On the bacterial thiamine-binding protein domain-containing protein, our nanobody covers a patch formed mainly by two helices and the loops beside them. Acidic side chains cluster in one part, arginines stand in another, and a little hydrophobic surface lies between.

The target sequence: MLFSLAMFPVGGGDSLVEPVSEVIDEIDRSGLPYEVTGMDTVIEGEWDEVMPVIKRAEERLRQKHDRVYMLLAVDDHKGATNRLNQAVRDVEKRLGKPVSR

The starting nanobody: DVQLQESGGGSVQAGGSLTLSCTASGLDVSKNRHGWYRQAPGKERELIATIRRDKYTAYKDSVQGRFIITRDNTGDNTKSTVTLQMNRLKPEDTAVYYCNTFNYASGDETWGQGTRVTVSS

Co-folded model of the target and the binder:
């Protein structure tokens, strides 16, 4: 499964770097494959692996902030694995050249 | 409580092989990710290999194709042996190697005491 996550506090201050870094730290500690983009963090794993990590990340932010906003999209594709790199590979096949990562 | 014990460290010449073992007890093997970390002198500890659900393995690029992580579970899923086969060792692989577990449900991490690997040129 792929999980697209954007999570941050609302009204918590001027910078989001520290809160976003704390969310990414929870994901990194899990050892699940993940990729940080400019808009979200994409995580690959099973439901019972990823959802507890996301829950802890939210709880960690709520300990320091009164309000947390989260967008979560889930793509559950039967039998698919190693999907974090598949979209880039599919574009490379269509273009016939490597793309930047 | 989760207990981890590493073994198999030592000295080897460049190009040689070593096998590290980590015995784990007091855990639900189905809910824990096992990992090997290493810390070279003056550097931060880095994750180099993981195994989860006995089929999902991942490796840092610097060890891909040279290191193999495996897990053998015993009995009632409360014990496991995690092995790191290290081949074609380089002086840059010299570090203290740590076994680690992560529980997805609780977020708990457990670390072993570390085993030293020295690779001489």
């Amino acid at each position: 499964m792929l999980f697209s996550l954007a999570m941050f506090p609302v009204g918590g201050g001027d910078s989001l770097v520290e809160p976003v870094s704390e969310v990414i730290d929870e994901i990194d500690r899990s050892g699940l494959p993940y990729e940080v983009t400019g808009m979200d963090t994409v995580i690959e794993g099973e439901w019972d692996e990823v959802m507890p990590v996301i829950k802890r990340a939210e709880e960690r932010l709520r300990q320091k902030h009164d309000r947390v906003y989260m967008l979560l999209a889930v793509d559950d594709h039967k039998g698919a694995t190693n999907r974090l790199n598949q979209a880039v590979r599919d574009v490379e096949k269509r273009l016939g050249k490597p793309v930047s990562r | 409580d989760v207990q981890l014990q590493e073994s198999g460290g030592g000295s080897v010449q460049a190009g040689g092989s070593l096998t590290l073992s980590c015995t784990a007890s007091g855990l639900d093997v189905s809910k824990n990710r096992h990992g090997w970390y290493r810390q070279a002198p003056g550097k931060e500890r880095e994750l180099i290999a993981t195994i989860r659900r006995d089929k999902y393995t991942a490796y840092k690029d610097s060890v891909q194709g040279r290191f193999i992580i495996t897990r053998d579970n015993t009995g009632d899923n409360t014990k496991s042996t995690v092995t790191l086969q290290m081949n074609r060792l380089k002086p840059e692989d010299t570090a203290v190697y740590y076994c680690n577990t992560f529980n997805y449900a609780s977020g708990d991490e457990t670390w072993g005491q570390g085993t030293r690997v020295t690779v001489s040129s």

Every structure and binding verdict here comes from computation, with no experiment behind it. Residues are numbered sequentially along each chain, not by an antibody scheme.

The nanobody's CDR2 loop faces the target's acidic Glu46, Asp48 and Glu49. CDR1 reaches the backbone of target Arg29 and Ser30, while CDR3 spans target Arg29 and Arg56. Each mutant makes its swaps in the current lead, the best nanobody so far, and is judged against it.

The first mutant combines Arg33Tyr, Tyr56Lys and Phe102Leu. Binder Arg33 hydrogen-bonds to the backbone of target Arg29 and Ser30, binder Phe102 rests against that same pair, and binder Tyr56 hydrogen-bonds to target Glu46. The mutant is predicted to bind far worse. It has no reliable placement on the target, perhaps because all three loops lose contacts together.

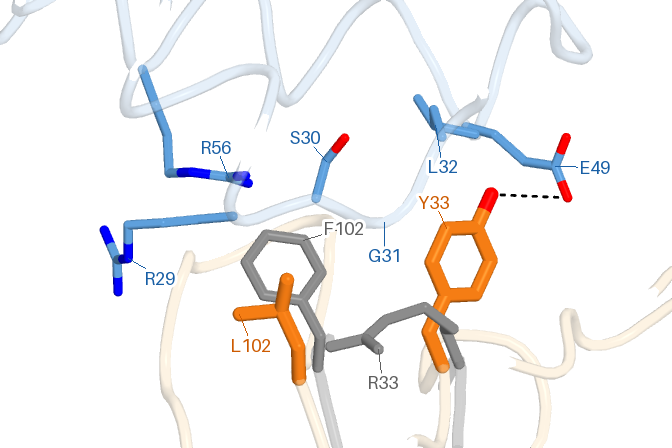
Arg33Tyr and Phe102Leu near target Arg29 and Ser30, with old side chains gray, new ones orange and target residues blue. Only one of the repeated predictions is pictured each time, with dashes for its possible hydrogen bonds; the text counts only contacts that most of the models share.

Next come Arg52Asn, Arg53Pro and Ser106Glu. Both arginines form salt bridges with target Glu49, the second also with Asp48, while the serine grazes target Arg56. By the model, this nanobody is much less likely to bind. Its contacts are uncertain, but removing positive charge opposite an acidic cluster is a plausible cause.

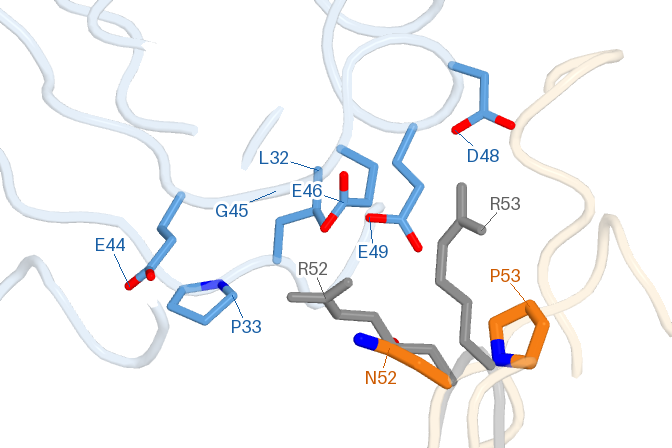
Arg52Asn and Arg53Pro, overlaid on the lead's pose beside target Glu46, Asp48 and Glu49.

Arg53Ser, Phe102Ser and Glu109Ile replace the arginine paired with target Asp48 and Glu49, the ring against target Arg29 and Ser30, and a glutamate salt-bridged to that Arg29. The set is predicted to be very harmful. No dependable complex emerges, possibly because small serines supply neither the charge nor the packing surface.

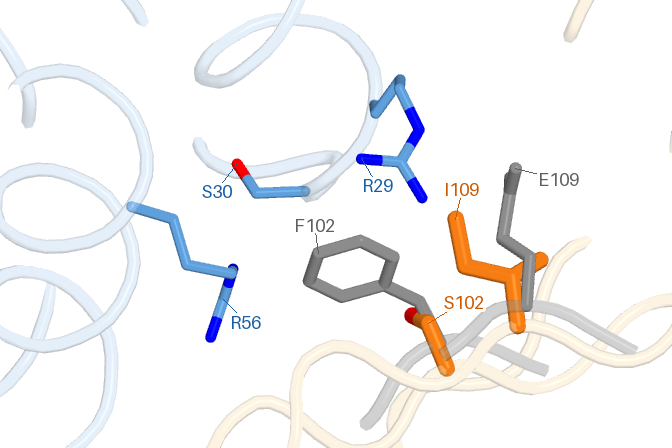
Phe102Ser and Glu109Ile, overlaid near target Arg29, Ser30 and Arg56.

The fourth mutant carries Arg33Lys, Tyr104Phe and Gly107Asn. Binder Arg33 and Gly107 both hydrogen-bond to target Arg29, and binder Tyr104 lies against target Ser30, Leu32 and Glu49. Predicted binding is far worse. Without a trustworthy structure, the effects of these swaps cannot be separated.

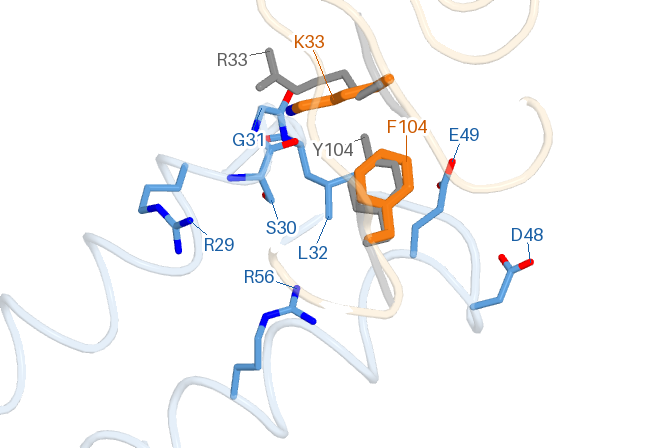
Tyr104Phe and Arg33Lys, superimposed by target Ser30, Leu32 and Glu49.

Arg53Thr, Phe102Leu and Gly107Asp change a partner of the target's acidic cluster and two residues touching target Arg29. The model makes this mutant far less likely to bind. It finds no convincing fit; threonine cannot form salt bridges, and aspartate may strain a turn that suits glycine.

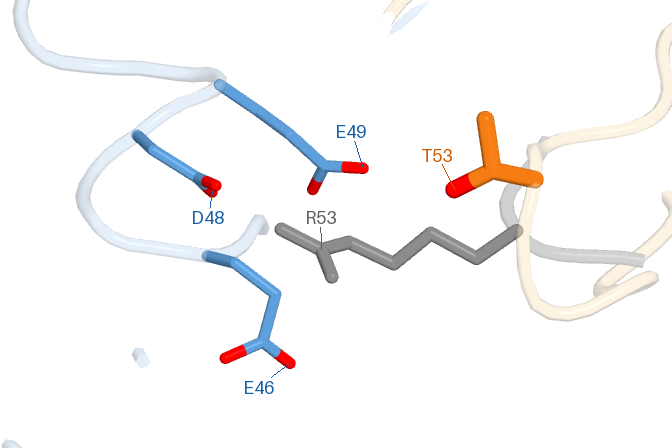
Arg53Thr, overlaid opposite target Glu46, Asp48 and Glu49.

Within CDR3, Asn103Gln and Ser106Thr alter residues that only brush target Arg56, while Glu109Val removes the salt bridge to target Arg29. Together they are predicted to be harmful, though less severely than the earlier sets. The binding position is uncertain, so the cause stays open.

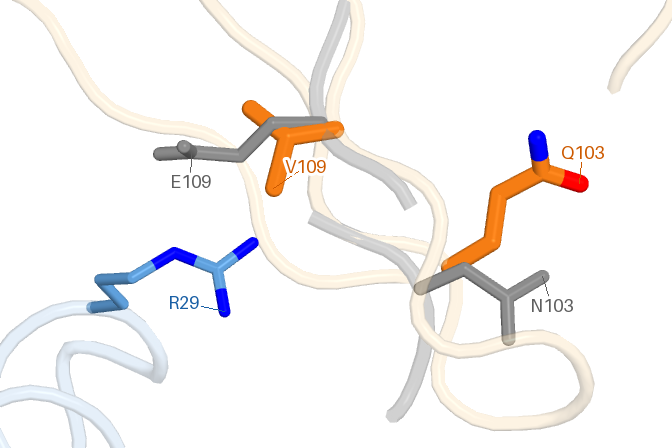
Glu109Val and Asn103Gln, superimposed near target Arg29.

Arg33His, Tyr56Ala and Ala105Trp all involve hydrogen bonds: the arginine's to the target backbone, the tyrosine's to target Glu46, and the alanine backbone's to target Arg56. This design is predicted to bind much worse. It cannot be placed reliably; histidine may be too short, or tryptophan too bulky.

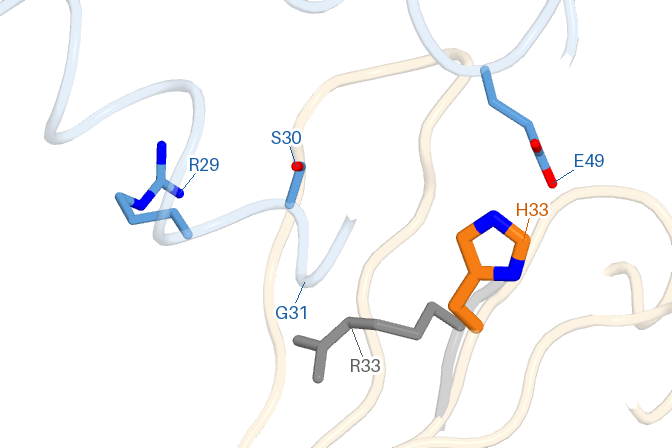
Arg33His, overlaid beside target Arg29, Ser30 and Gly31.

Phe102Glu, Asn103Glu and Ser106Asp put acids where CDR3 leans on target Arg29 and Ser30 and skims Arg56. Binding becomes far less likely, by the model. No clear arrangement results. Even near arginines, clustered acids may repel each other and cost too much to strip of water.

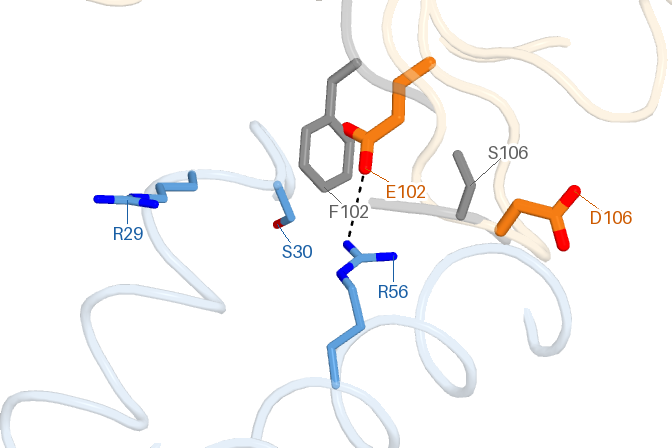
Phe102Glu and Ser106Asp with target Arg29, Ser30 and Arg56.

With Arg33Leu, Arg53Val and Tyr104Val, aliphatic side chains replace those meeting the target's backbone, acidic cluster and Leu32, respectively. The change is predicted to be very harmful. The new contacts are unresolved, but these side chains cannot make hydrogen bonds or salt bridges, which probably matters.

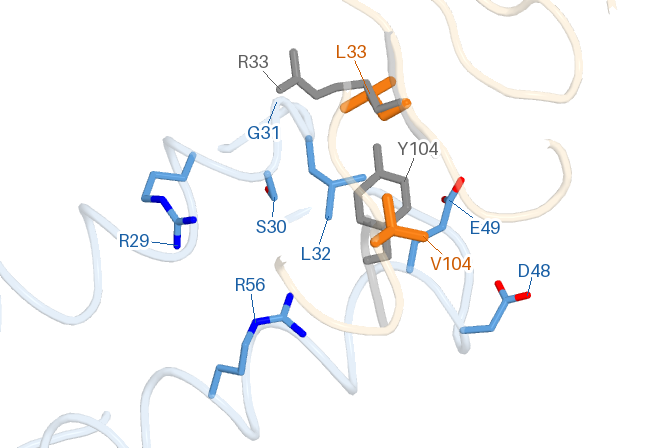
Tyr104Val and Arg33Leu, overlaid by target Ser30, Leu32 and Glu49.

The tenth mutant, still built on the starting nanobody, has Lys31Leu, Tyr104Phe and Ser106Thr. The lysine makes no lasting contact, the tyrosine lies on target Ser30, Leu32 and Glu49, and the serine grazes target Arg56. It is predicted to bind better and becomes the current lead.

Binder Phe104 keeps the same packing and the backbone hydrogen bond to target Arg56, so the hydroxyl looks dispensable. Binder Leu31 and Thr106 add no contacts, leaving the gain unexplained. The fourth mutant's trouble now seems more likely to lie with Arg33Lys or Gly107Asn.

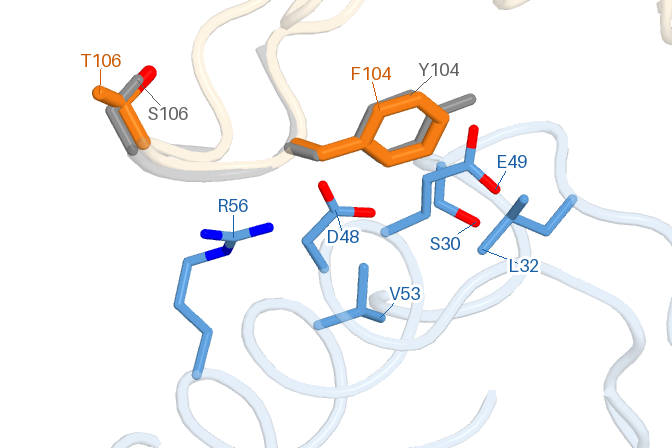
Tyr104Phe and Ser106Thr with target Leu32, Glu49 and Arg56.

On this new lead, Arg33His, Phe104Trp and Gly107Arg change both hydrogen-bond partners of target Arg29 and the ring on target Leu32. The result is much less likely to bind, by the model. No stable placement is evident, and the larger CDR3 side chains may crowd the interface.

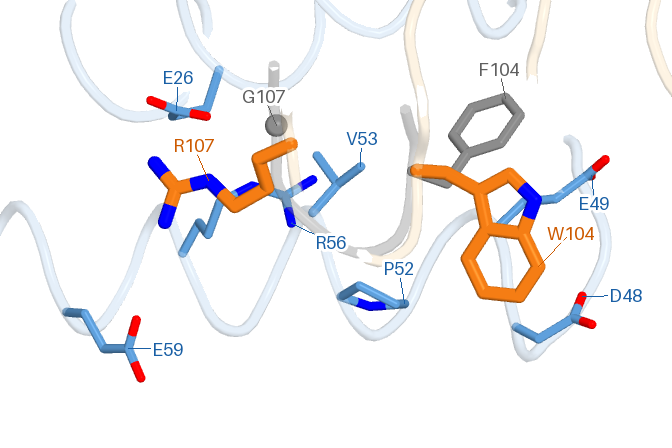
Phe104Trp and Gly107Arg, superimposed near target Glu26, Glu49 and Arg56.

Arg33Lys, Tyr56Phe and Phe104Tyr affect residues touching the target's backbone, Glu46 and Leu32, in that order. Predicted binding is far worse, and the complex is poorly defined. Tyrosine at binder position 104 was tolerated at the start, so suspicion falls on losing the hydroxyl at 56 or arginine's broad hydrogen-bonding tip at 33.

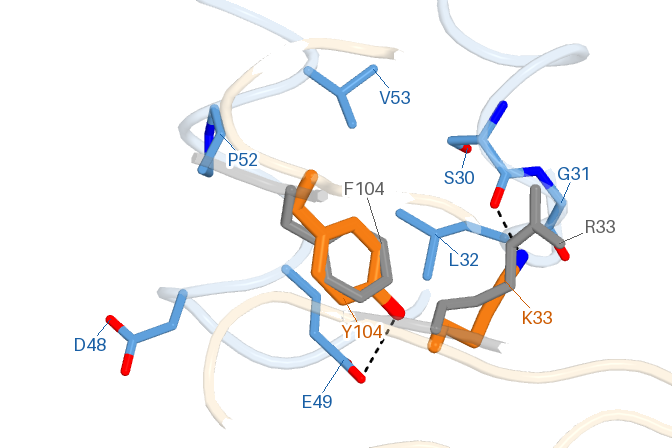
Phe104Tyr and Arg33Lys beside target Ser30, Leu32 and Glu49.

Arg52Gly, Asn103Lys and Phe104Arg follow. The old arginine and phenylalanine both press on target Leu32 and Glu49, while the asparagine skims target Arg56. These swaps are predicted to be very harmful. No credible pose remains, perhaps because a salt bridge disappears just as a charge arrives beside the target's leucine.

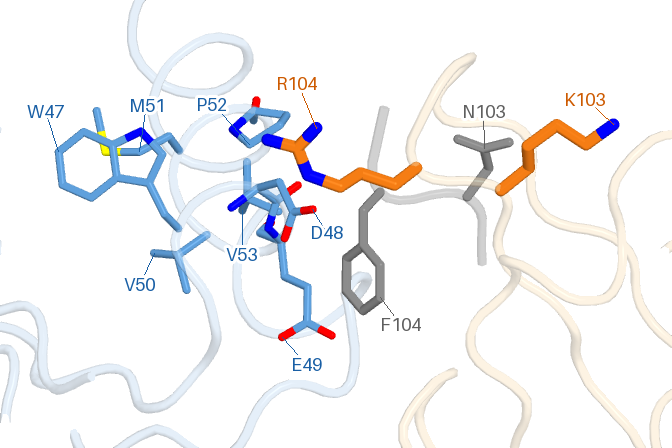
Phe104Arg and Asn103Lys, overlaid near target Glu49, Pro52 and Val53.

The fourteenth mutant brings Arg53Lys, Phe104Lys and Glu109Gln to positions facing the target's acidic cluster, Leu32 and Arg29. By the model, it is far less likely to bind. Its geometry is uncertain, but a flexible, charged side chain again seems a poor substitute for the ring.

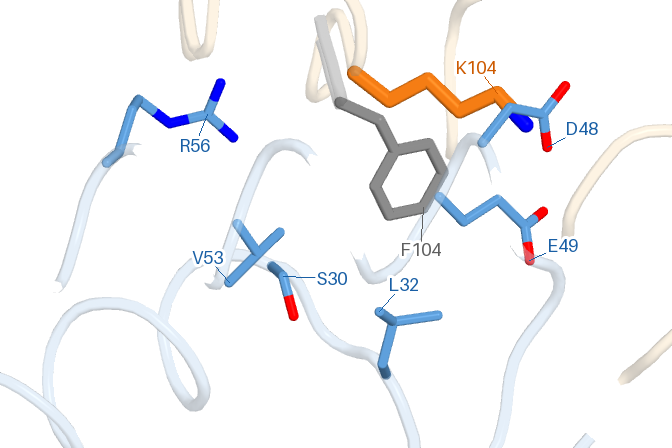
Phe104Lys, superimposed by target Leu32, Glu49 and Arg56.

Arg33His, Arg53Asp and Tyr56Lys replace partners of the target's backbone, its Asp48 and Glu49, and its Glu46. This nanobody is predicted to bind much worse. It finds no clear seat: aspartate would probably be repelled by the acidic cluster, and binder Arg33 is missing again.

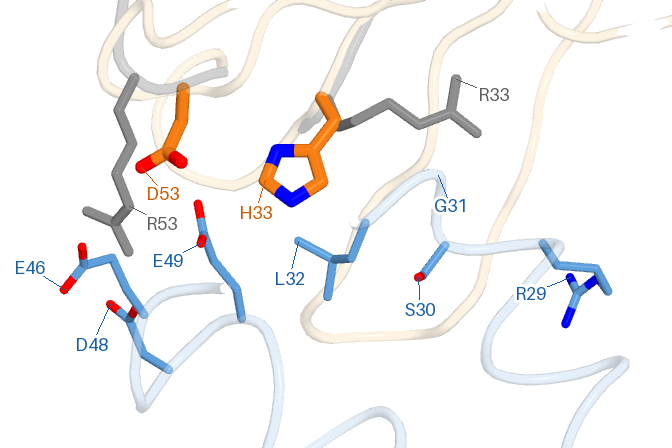
Arg33His and Arg53Asp, overlaid with target Ser30, Asp48 and Glu49.

Val29Tyr, Phe102Tyr and Glu109Arg come next. The valine has no persistent contact, the phenylalanine rests on target Arg29 and Ser30, and the glutamate pairs with that Arg29. The combination is predicted to be helpful, and all three swaps join the current lead.

Binder Tyr102 keeps the ring's packing, reaches target Val53 and hydrogen-bonds to target Arg56, plausibly through its new hydroxyl. Binder Arg109 lies against target Arg29 despite their like charges, so the old salt bridge appears unnecessary, while binder Tyr29 makes no steady contact. Elsewhere, framework Leu47 now meets target Gly31, and binder Phe104 leaves target Ser30. No swap is isolated, so none can claim the gain.

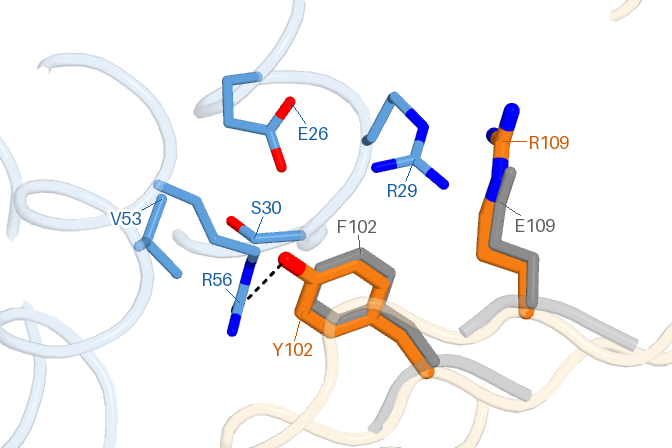
Phe102Tyr and Glu109Arg among target Arg29, Ser30, Val53 and Arg56.

Another mutant combines His34Thr, Arg53Lys and Ala58Asn. The histidine has no regular target partner, the arginine bridges target Asp48 and Glu49, and the alanine just reaches target Pro33. This design is more likely to bind, by the model, and takes the lead.

Binder Lys53 keeps the salt bridge to target Asp48 and lies along Glu46 and Glu49, though it no longer bridges to the latter. Binder Asn58 sits more fully against target Pro33, while binder Thr34 gains no contact. Retained charge and added packing may together explain the result.

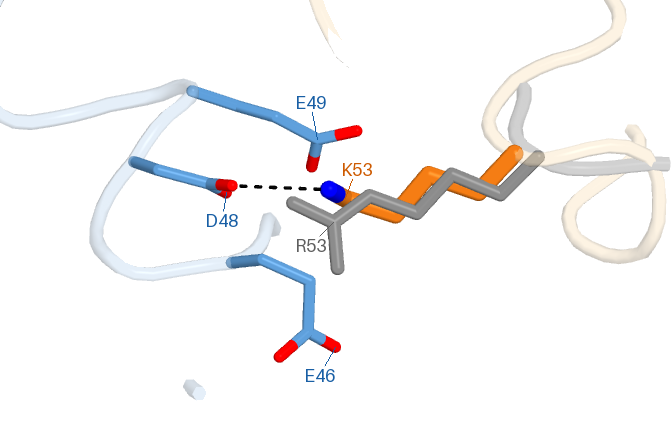
Arg53Lys opposite target Glu46, Asp48 and Glu49.

That mutant is the best overall, carrying Val29Tyr, Lys31Leu, His34Thr, Arg53Lys, Ala58Asn, Phe102Tyr, Tyr104Phe, Ser106Thr and Glu109Arg. It is predicted to bind far better than the start, although confidence in its modelled interface is only moderate.

The final sequence: DVQLQESGGGSVQAGGSLTLSCTASGLDYSLNRTGWYRQAPGKERELIATIRKDKYTNYKDSVQGRFIITRDNTGDNTKSTVTLQMNRLKPEDTAVYYCNTYNFATGDRTWGQGTRVTVSS

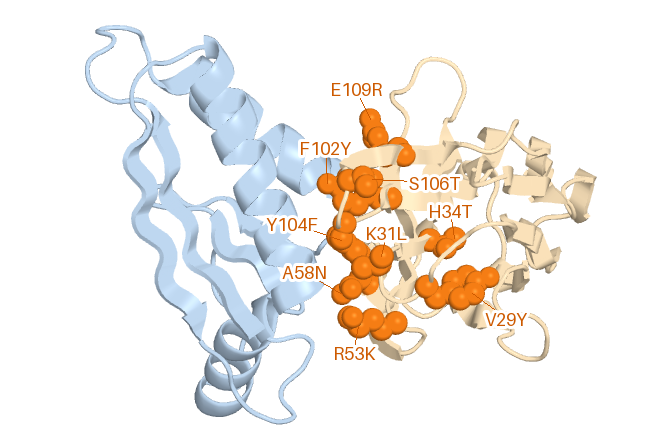
The final complex, with the target pale blue, the binder pale orange and side chains that differ from the start as orange spheres.

So what does this target want? The predictions favor positive charge facing its acidic cluster, with arginine at binder position 52 and lysine or arginine at 53, plus binder Tyr56 hydrogen-bonding to target Glu46. They also favor binder Arg33 against the backbone of target Arg29 and Ser30. Every mutant replacing it is predicted to bind far worse, though always alongside other swaps.

In CDR3, the favored pattern is aromatic: binder Tyr102 reaching target Val53 and Arg56, and binder Phe104 covering target Leu32 and Glu49. Small residues at binder positions 105 and 107 supply backbone hydrogen bonds. The predictions argue against stripping CDR2 of positive charge, filling CDR3 with acids, enlarging those small residues, or trading either ring for a charged, small or aliphatic side chain.